An aromatic ring marks this site on a Campylobacter 4'-phosphopantetheinyl transferase family protein: a helical phenylalanine that meets the framework, CDR1 and CDR2 of a nanobody. The complexes described here are computed models, and every binding outcome is a prediction drawn from them.

Target: MIKYHFITQLSHSNNHAILAISTKFIGVDLELIKNRNFDIHMEYCFSNHQIFRVENLDNKLIEFYKIWTLKEAQIKLLNLGFYAIEKVGDEDLMNYSDIIESDDMKFIYTAVTF

Starting nanobody: QWQLVESGGGLVQAGGSLRLSCTASGFTRRIPIMGWYRQTAGNEREWVAFILIDGYEMYADSVKGRFTISRDNAKNTVYLQMNSLKPEDTAVYYCATAVRRSSTTRDFIEYWGQGTPVTVSS

Structure prediction before any mutation:
Amino acid sequence: MIKYHFITQLSHSNNHAILAISTKFIGVDLELIKNRNFDIHMEYCFSNHQIFRVENLDNKLIEFYKIWTLKEAQIKLLNLGFYAIEKVGDEDLMNYSDIIESDDMKFIYTAVTF
Amino acid sequence: QWQLVESGGGLVQAGGSLRLSCTASGFTRRIPIMGWYRQTAGNEREWVAFILIDGYEMYADSVKGRFTISRDNAKNTVYLQMNSLKPEDTAVYYCATAVRRSSTTRDFIEYWGQGTPVTVSS
């Protein structure tokens, strides 16, 4: 009998959830996309390169949440503390992000693996 | 010079609630990130919740919907309201802050309290 081993990771937000099933260690994050002032996040949680990306791309809101969910997914994957929030969020690891709409809300999810 | 003073831990039955608080003093800069870790015997510390100076909250998935973090910037105090407690929430809870190393760097230094024990009996 052949047994398969899978790792599962769950993230949830606003009565919605994403479940990742993988043969590799994986980090996932799901966030509701909300229009808000990001100055504090950018000042304290983003590197200069990440700030430049947000400010110089067409959809600043989407780029912000893409980087933010990548940060959260990487923290989960690497079992890091919140001190690392500024040091993560680059595309050094395999990653995937996409936007989903449900119940008139927009969500973004990001998955990261080695 | 700096100090993190935690309170609110103790023994509680499963399904009960506790409210932790932590007051920061002696920091010369604004404290952009405050939050909580927990550690069970024989395990690594795990991140529980943190809150930014503008009130943005983040939670570990294991506590989402049961725990609420908040902060009072005037008092440099962070709170963790823990509801619907489970035996697996039993741990030492550590207050933590993250503050920039200097005014010219984006690196953080993390500061930790002594921890406050929380026991959830079944």

Numbering runs sequentially along each chain, with no antibody scheme. Swaps are always in the nanobody, and each candidate is compared with the parent sequence, the best design so far.

The first candidate changes CDR1, with Arg30 to Lys and Pro32 to Lys. The proline rests on target Tyr44, which the arginine only grazes. Predicted binding is greatly reduced, and no reliable complex emerges. A flexible, charged chain may be a poor substitute for proline against an aromatic ring, though neither swap is tested alone.

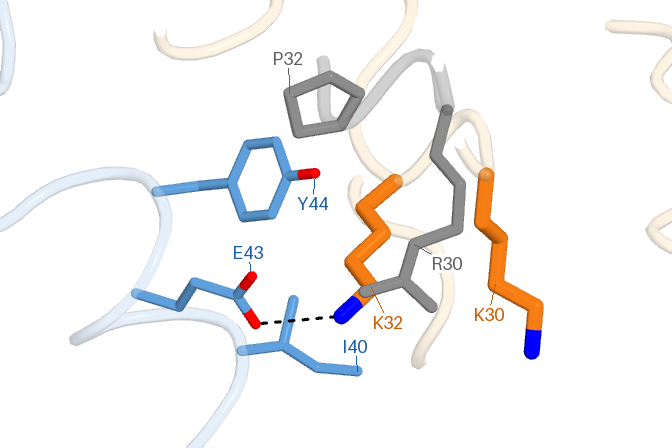
Arg30 to Lys and Pro32 to Lys near target Tyr44, with old side chains gray, new ones orange and target residues blue. Each close-up shows one of several predicted models, with close polar atoms joined by dashes; the discussion ignores those that don't recur across predictions.

Next come Leu52 to Pro in CDR2 and Ala98 to Ser in CDR3. Leu52 lies against target His41 and Cys45, while Ala98 has no consistent partner. This is a far poorer predicted binder, with no dependable placement. Proline could both remove packing and distort the loop.

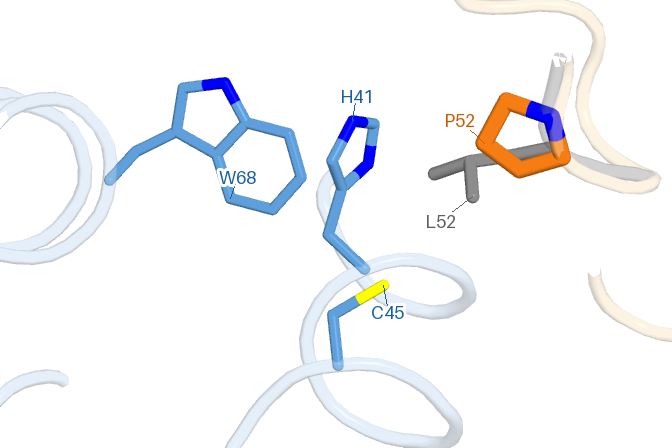
Leu52 to Pro, overlaid on the parent's pose, near target His41, Cys45 and Trp68.

Arg30 to Phe is paired with Asp54 to Leu in CDR2. The arginine brushes target Tyr44, and the aspartate sits against target Ile40. Predicted affinity is much lower. The model settles on no clear pose, so contacts cannot say which hydrophobic replacement is responsible.

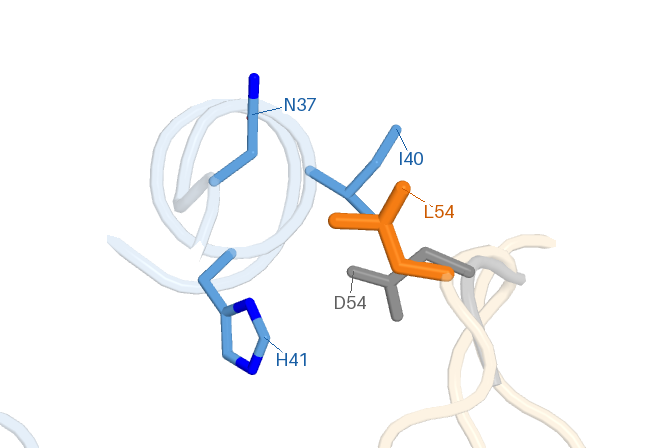
Asp54 to Leu, overlaid on the parent's pose, near target Asn37, Ile40 and His41.

Another candidate combines Tyr56 to Trp in CDR2 with Ala96 to Leu in CDR3. Tyr56 touches target Arg36, His41 and Trp68 and hydrogen-bonds to the last, while Ala96 makes no lasting contact. The modelled interaction gets weaker. Trp56 keeps those neighbours without the hydrogen bond, and binder Trp47 leaves target Phe82. The missing hydroxyl or added bulk at either position may be the cause.

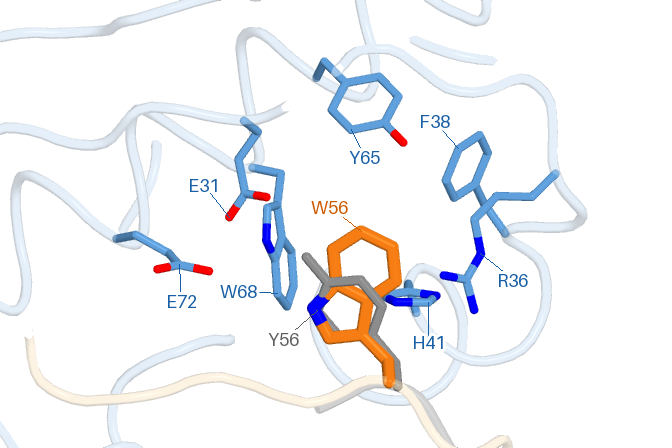
Tyr56 to Trp among target Arg36, His41 and Trp68.

Ile33 to Leu alters a CDR1 side chain that leans on target Phe82. The candidate is predicted to bind better and becomes the parent sequence. Leu33 only skims the ring, so the contacts do not explain the gain.

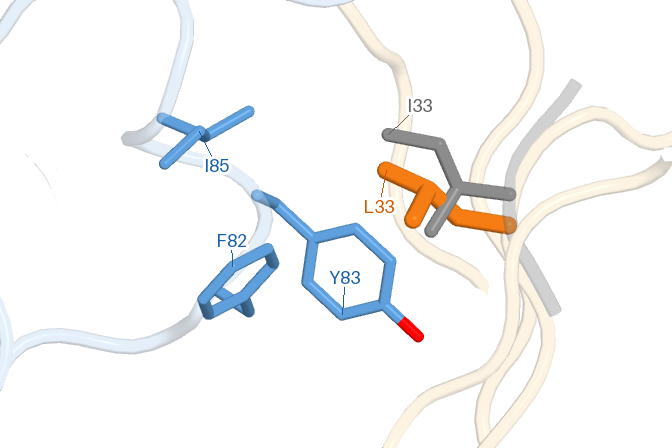
Ile33 to Leu beside target Phe82, Tyr83 and Ile85.

Tyr56 to Asn replaces the ring lying against target Arg36, His41 and Trp68. Predicted binding is sharply reduced, and the nanobody has no convincing placement. Asparagine can hydrogen-bond, but is probably too small to fill the ring's space.

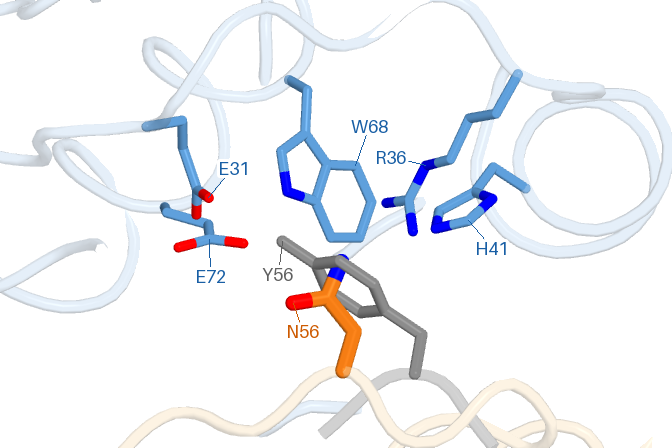
Tyr56 to Asn near target Arg36, His41 and Trp68.

In CDR3, Arg106 to Gln changes a residue that hydrogen-bonds to target Asn48 and the backbone of target Met42 and Glu43, and touches target Glu86. The modelled interaction gets much weaker. Gln106 keeps the Asn48 and Glu86 contacts and meets target Ser47, but loses the backbone bonds. Arginine's long reach and charged tip seem important, and a new salt bridge from binder Asp54 to target Arg36 does not compensate.

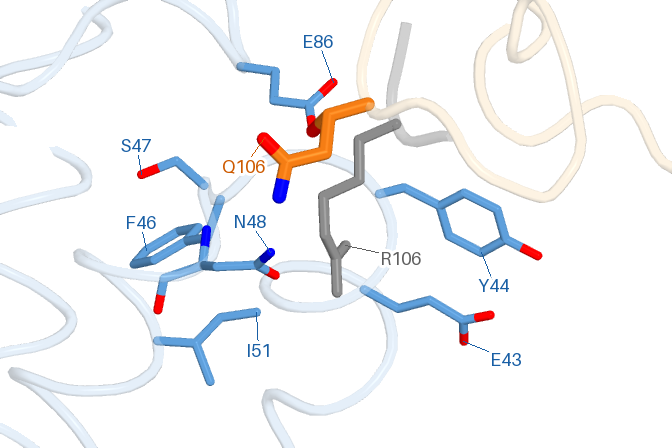
Arg106 to Gln near target Glu43, Ser47, Asn48 and Glu86.

Tyr56 to Ser comes with Arg100 to Asn in CDR3. The tyrosine lies among target Arg36, His41 and Trp68, and the arginine along target Tyr44. The candidate is predicted to bind far worse, and its pose is uncertain. Both swaps shorten contacting side chains, so either could cost packing.

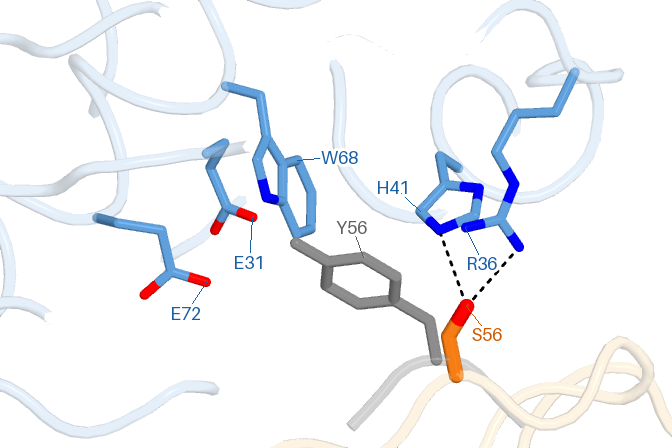
Tyr56 to Ser near target Arg36, His41 and Trp68.

Ile53 to Met and Met58 to Val both fall in CDR2, where Ile53 touches target Ile40 and Met58 touches target Trp68 and Phe82. Predicted affinity is higher, and both swaps are carried forward. Met53 spans target Ile40 and Tyr44, Val58 keeps the Phe82 contact, and binder Leu33 now settles on that ring too. Closer hydrophobic packing is a plausible reason, though the credit cannot be divided.

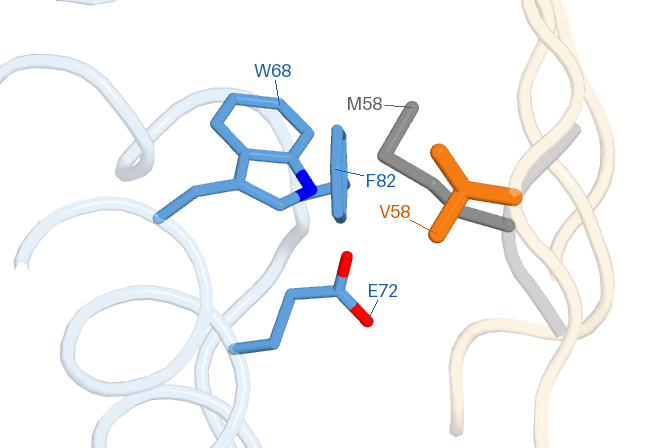
Met58 to Val near target Trp68, Glu72 and Phe82.

Asp107 to Glu lengthens a CDR3 acid that sits close to the like charge of target Glu86. Predicted binding is essentially unchanged, and the parent sequence stays. Glu107 reaches target Lys87, apparently to little benefit.

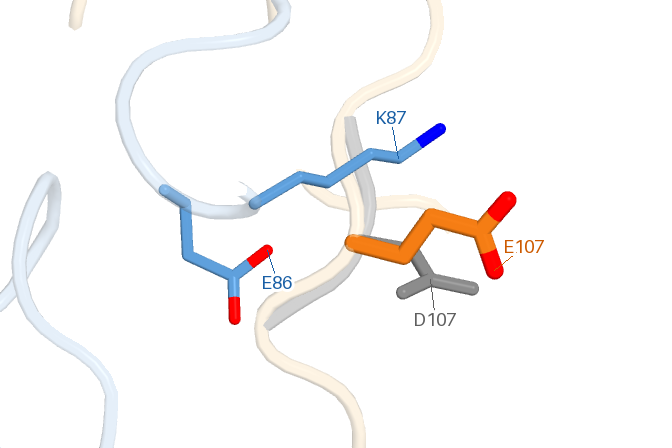
Asp107 to Glu beside target Glu86 and Lys87.

Asp107 to Glu is then combined with Phe108 to Leu, whose original ring contacts target Tyr44 and Tyr83. The modelled interaction gets stronger, and both swaps join the parent sequence. Leu108 rests on target Glu86 and makes a backbone hydrogen bond to target Lys87, while Glu107 hardly reaches either. Binder Arg100 also gains packing against target Glu43. Since Glu107 alone was neutral, leucine probably drives the gain, perhaps by letting the loop reseat, although the swaps may cooperate.

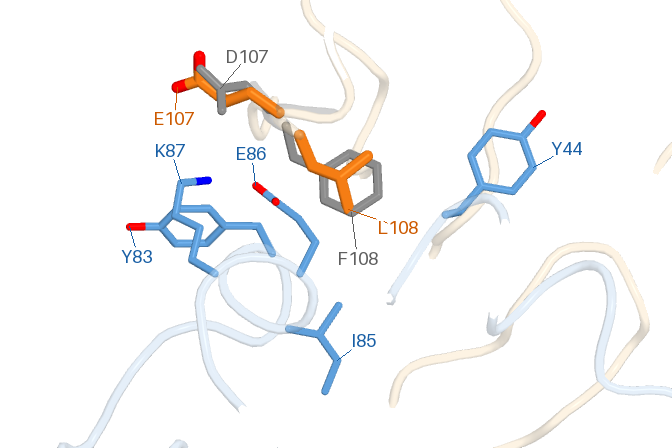
Asp107 to Glu and Phe108 to Leu near target Tyr44, Tyr83, Glu86 and Lys87.

Phe50 to Ala in CDR2 accompanies Arg100 to Thr. Phe50 meets target Phe82, while Arg100 lies on target Tyr44 and holds target Glu43 through a salt bridge and a backbone hydrogen bond. This is a much poorer predicted binder. Ala50 and Thr100 still touch their aromatic partners, but the links to Glu43 vanish. Lost charge pairing and a smaller packing surface may both contribute.

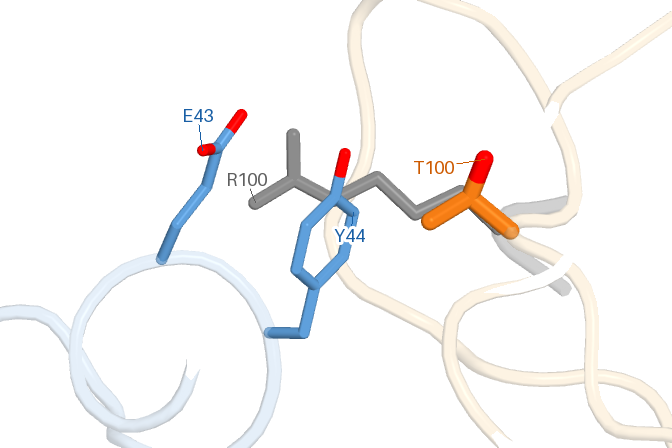
Arg100 to Thr beside target Glu43 and Tyr44.

Arg100 to Phe and Arg106 to Tyr replace the arginines that between them pair with target Glu43 and bond to the backbone of target Met42, Glu43 and Phe46. Predicted affinity is far lower, with no trustworthy complex. Aromatic rings presumably cannot reproduce this polar network.

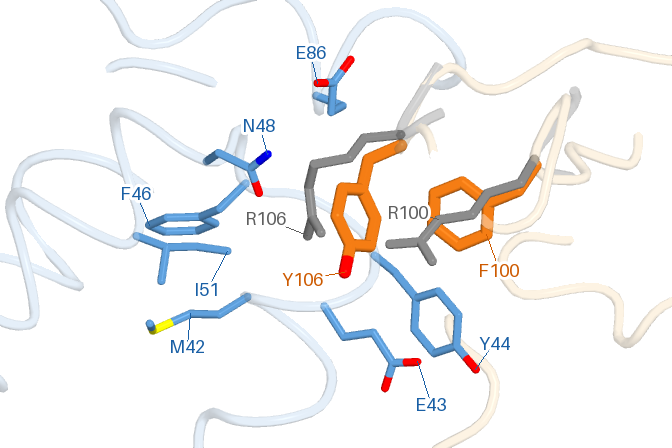
Arg100 to Phe and Arg106 to Tyr near target Met42, Glu43, Tyr44 and Phe46.

Phe50 to Pro and Asp54 to Ser change residues touching target Phe82 and Ile40, respectively. Predicted binding is strongly reduced. Both contacts persist, but binder Leu108 loses its backbone bond to target Lys87. The local contacts explain little, though proline may disturb the strand leading into CDR2.

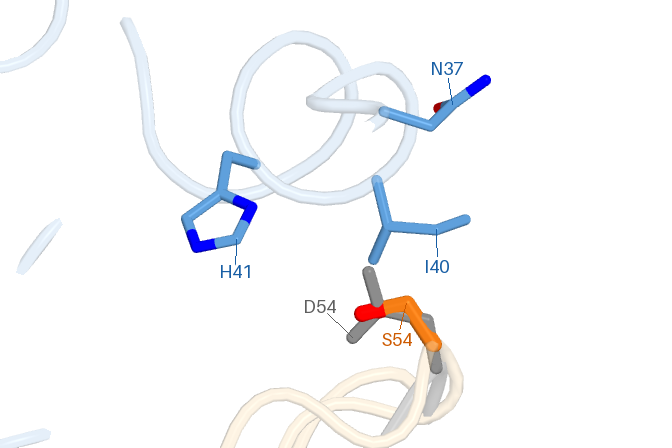
Asp54 to Ser near target Asn37, Ile40 and His41.

Leu52 to Thr is tried with Ala98 to Leu. In this parent sequence, Leu52 contacts target Ile40 and His41, and Ala98 contacts target Tyr83. The modelled interaction gets far weaker. Thr52 merely brushes His41, while Leu98 stays on Tyr83. Contacts shift elsewhere too, with binder Met53 leaving target Tyr44 and binder Val58 meeting target Trp68. Thinner packing at 52 or crowding at 98 could be tilting the nanobody.

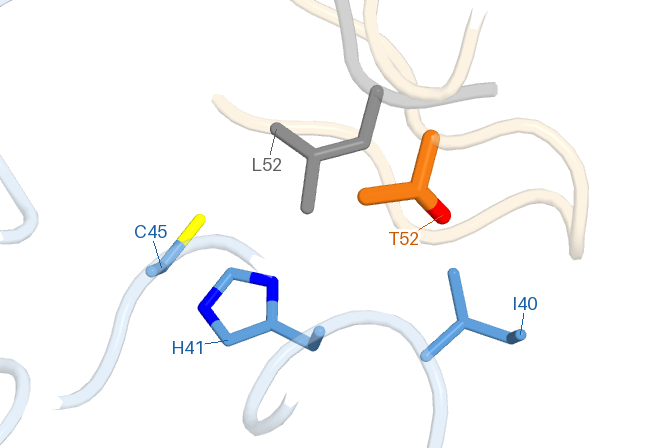
Leu52 to Thr near target Ile40, His41 and Cys45.

Asp54 to Phe puts a ring in place of the small acid beside target Ile40. The candidate is predicted to bind much worse and cannot be placed with confidence. Despite its hydrophobic neighbour, this position may need a small or negatively charged side chain.

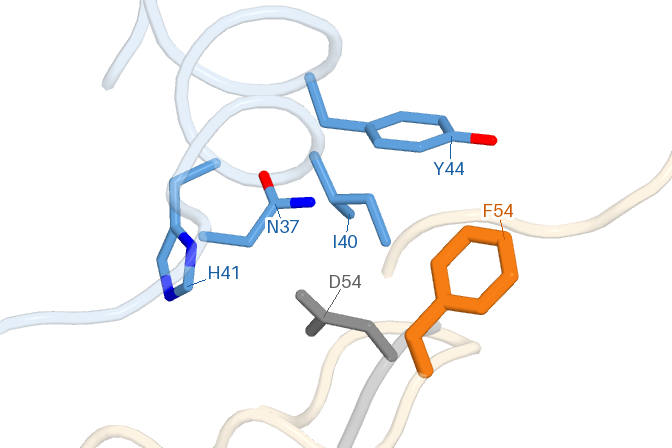
Asp54 to Phe near target Asn37, Ile40, His41 and Tyr44.

Leu33 to Ile restores the original residue where leucine now rests on target Phe82. Predicted affinity is about the same, so Leu33 stays. Ile33 also touches the ring, with contacts gained and lost elsewhere. Leucine's earlier advantage seems to depend on the surrounding sequence.

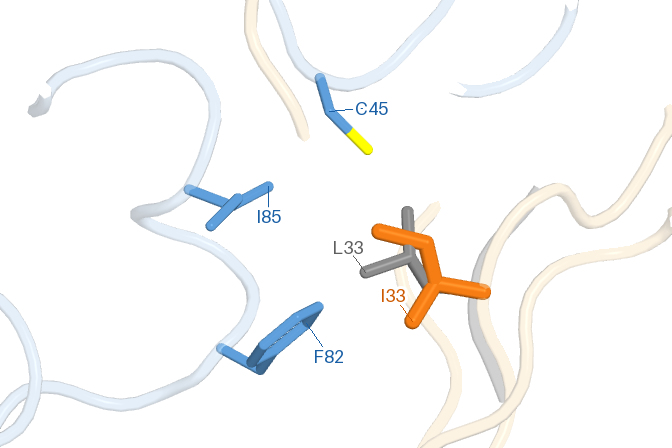
Leu33 to Ile near target Cys45, Phe82 and Ile85.

Tyr56 to Ile is paired with Leu108 to Gln. The tyrosine sits against target Arg36, His41 and Trp68, and the leucine engages target Glu86 and Lys87. Predicted binding is greatly reduced, and no credible pose appears. Loss of the ring fits the other results at 56, though Gln108 may share the blame.

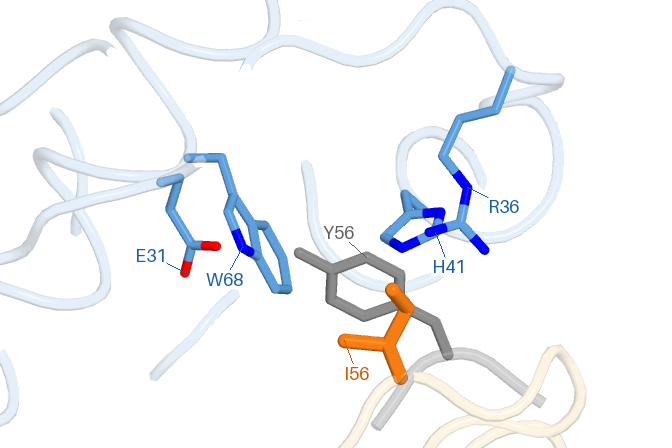
Tyr56 to Ile near target Arg36, His41 and Trp68.

The best design carries Ile33 to Leu, Ile53 to Met, Met58 to Val, Asp107 to Glu and Phe108 to Leu. It is a far better predicted binder than the starting nanobody, and its interface is modelled with confidence.

Final nanobody: QWQLVESGGGLVQAGGSLRLSCTASGFTRRIPLMGWYRQTAGNEREWVAFILMDGYEVYADSVKGRFTISRDNAKNTVYLQMNSLKPEDTAVYYCATAVRRSSTTRELIEYWGQGTPVTVSS

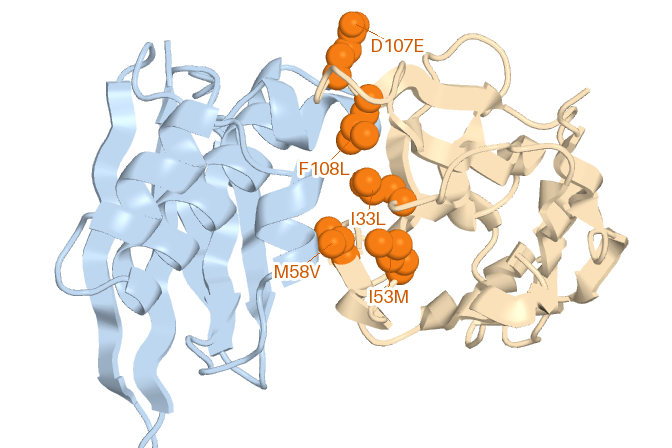
The final complex, with the target pale blue, the nanobody pale orange and side chains that differ from the start as orange spheres.

The predictions favor a binder that surrounds target Phe82 with hydrophobic side chains: Leu or Ile at 33, Phe at 50 and Val at 58. Binder Leu52 and Met53 cover the patch formed by target Ile40, His41 and Tyr44. At 56, tyrosine is preferred against target Arg36, His41 and Trp68. In CDR3, the models favor arginines at 100 and 106 to engage target Glu43 and the nearby backbone, and leucine at 108, tested alongside Glu107. The framework adds polar contacts, including binder Asp61 with target Lys76, which no swap probes.

The clearest things to avoid are Asn at 56, Gln at 106 and Phe at 54, each of which sharply lowers predicted affinity alone. Proline at 50 or 52, lysine at 32 and replacements for Arg100 also look unfavorable, but that evidence comes only from paired swaps.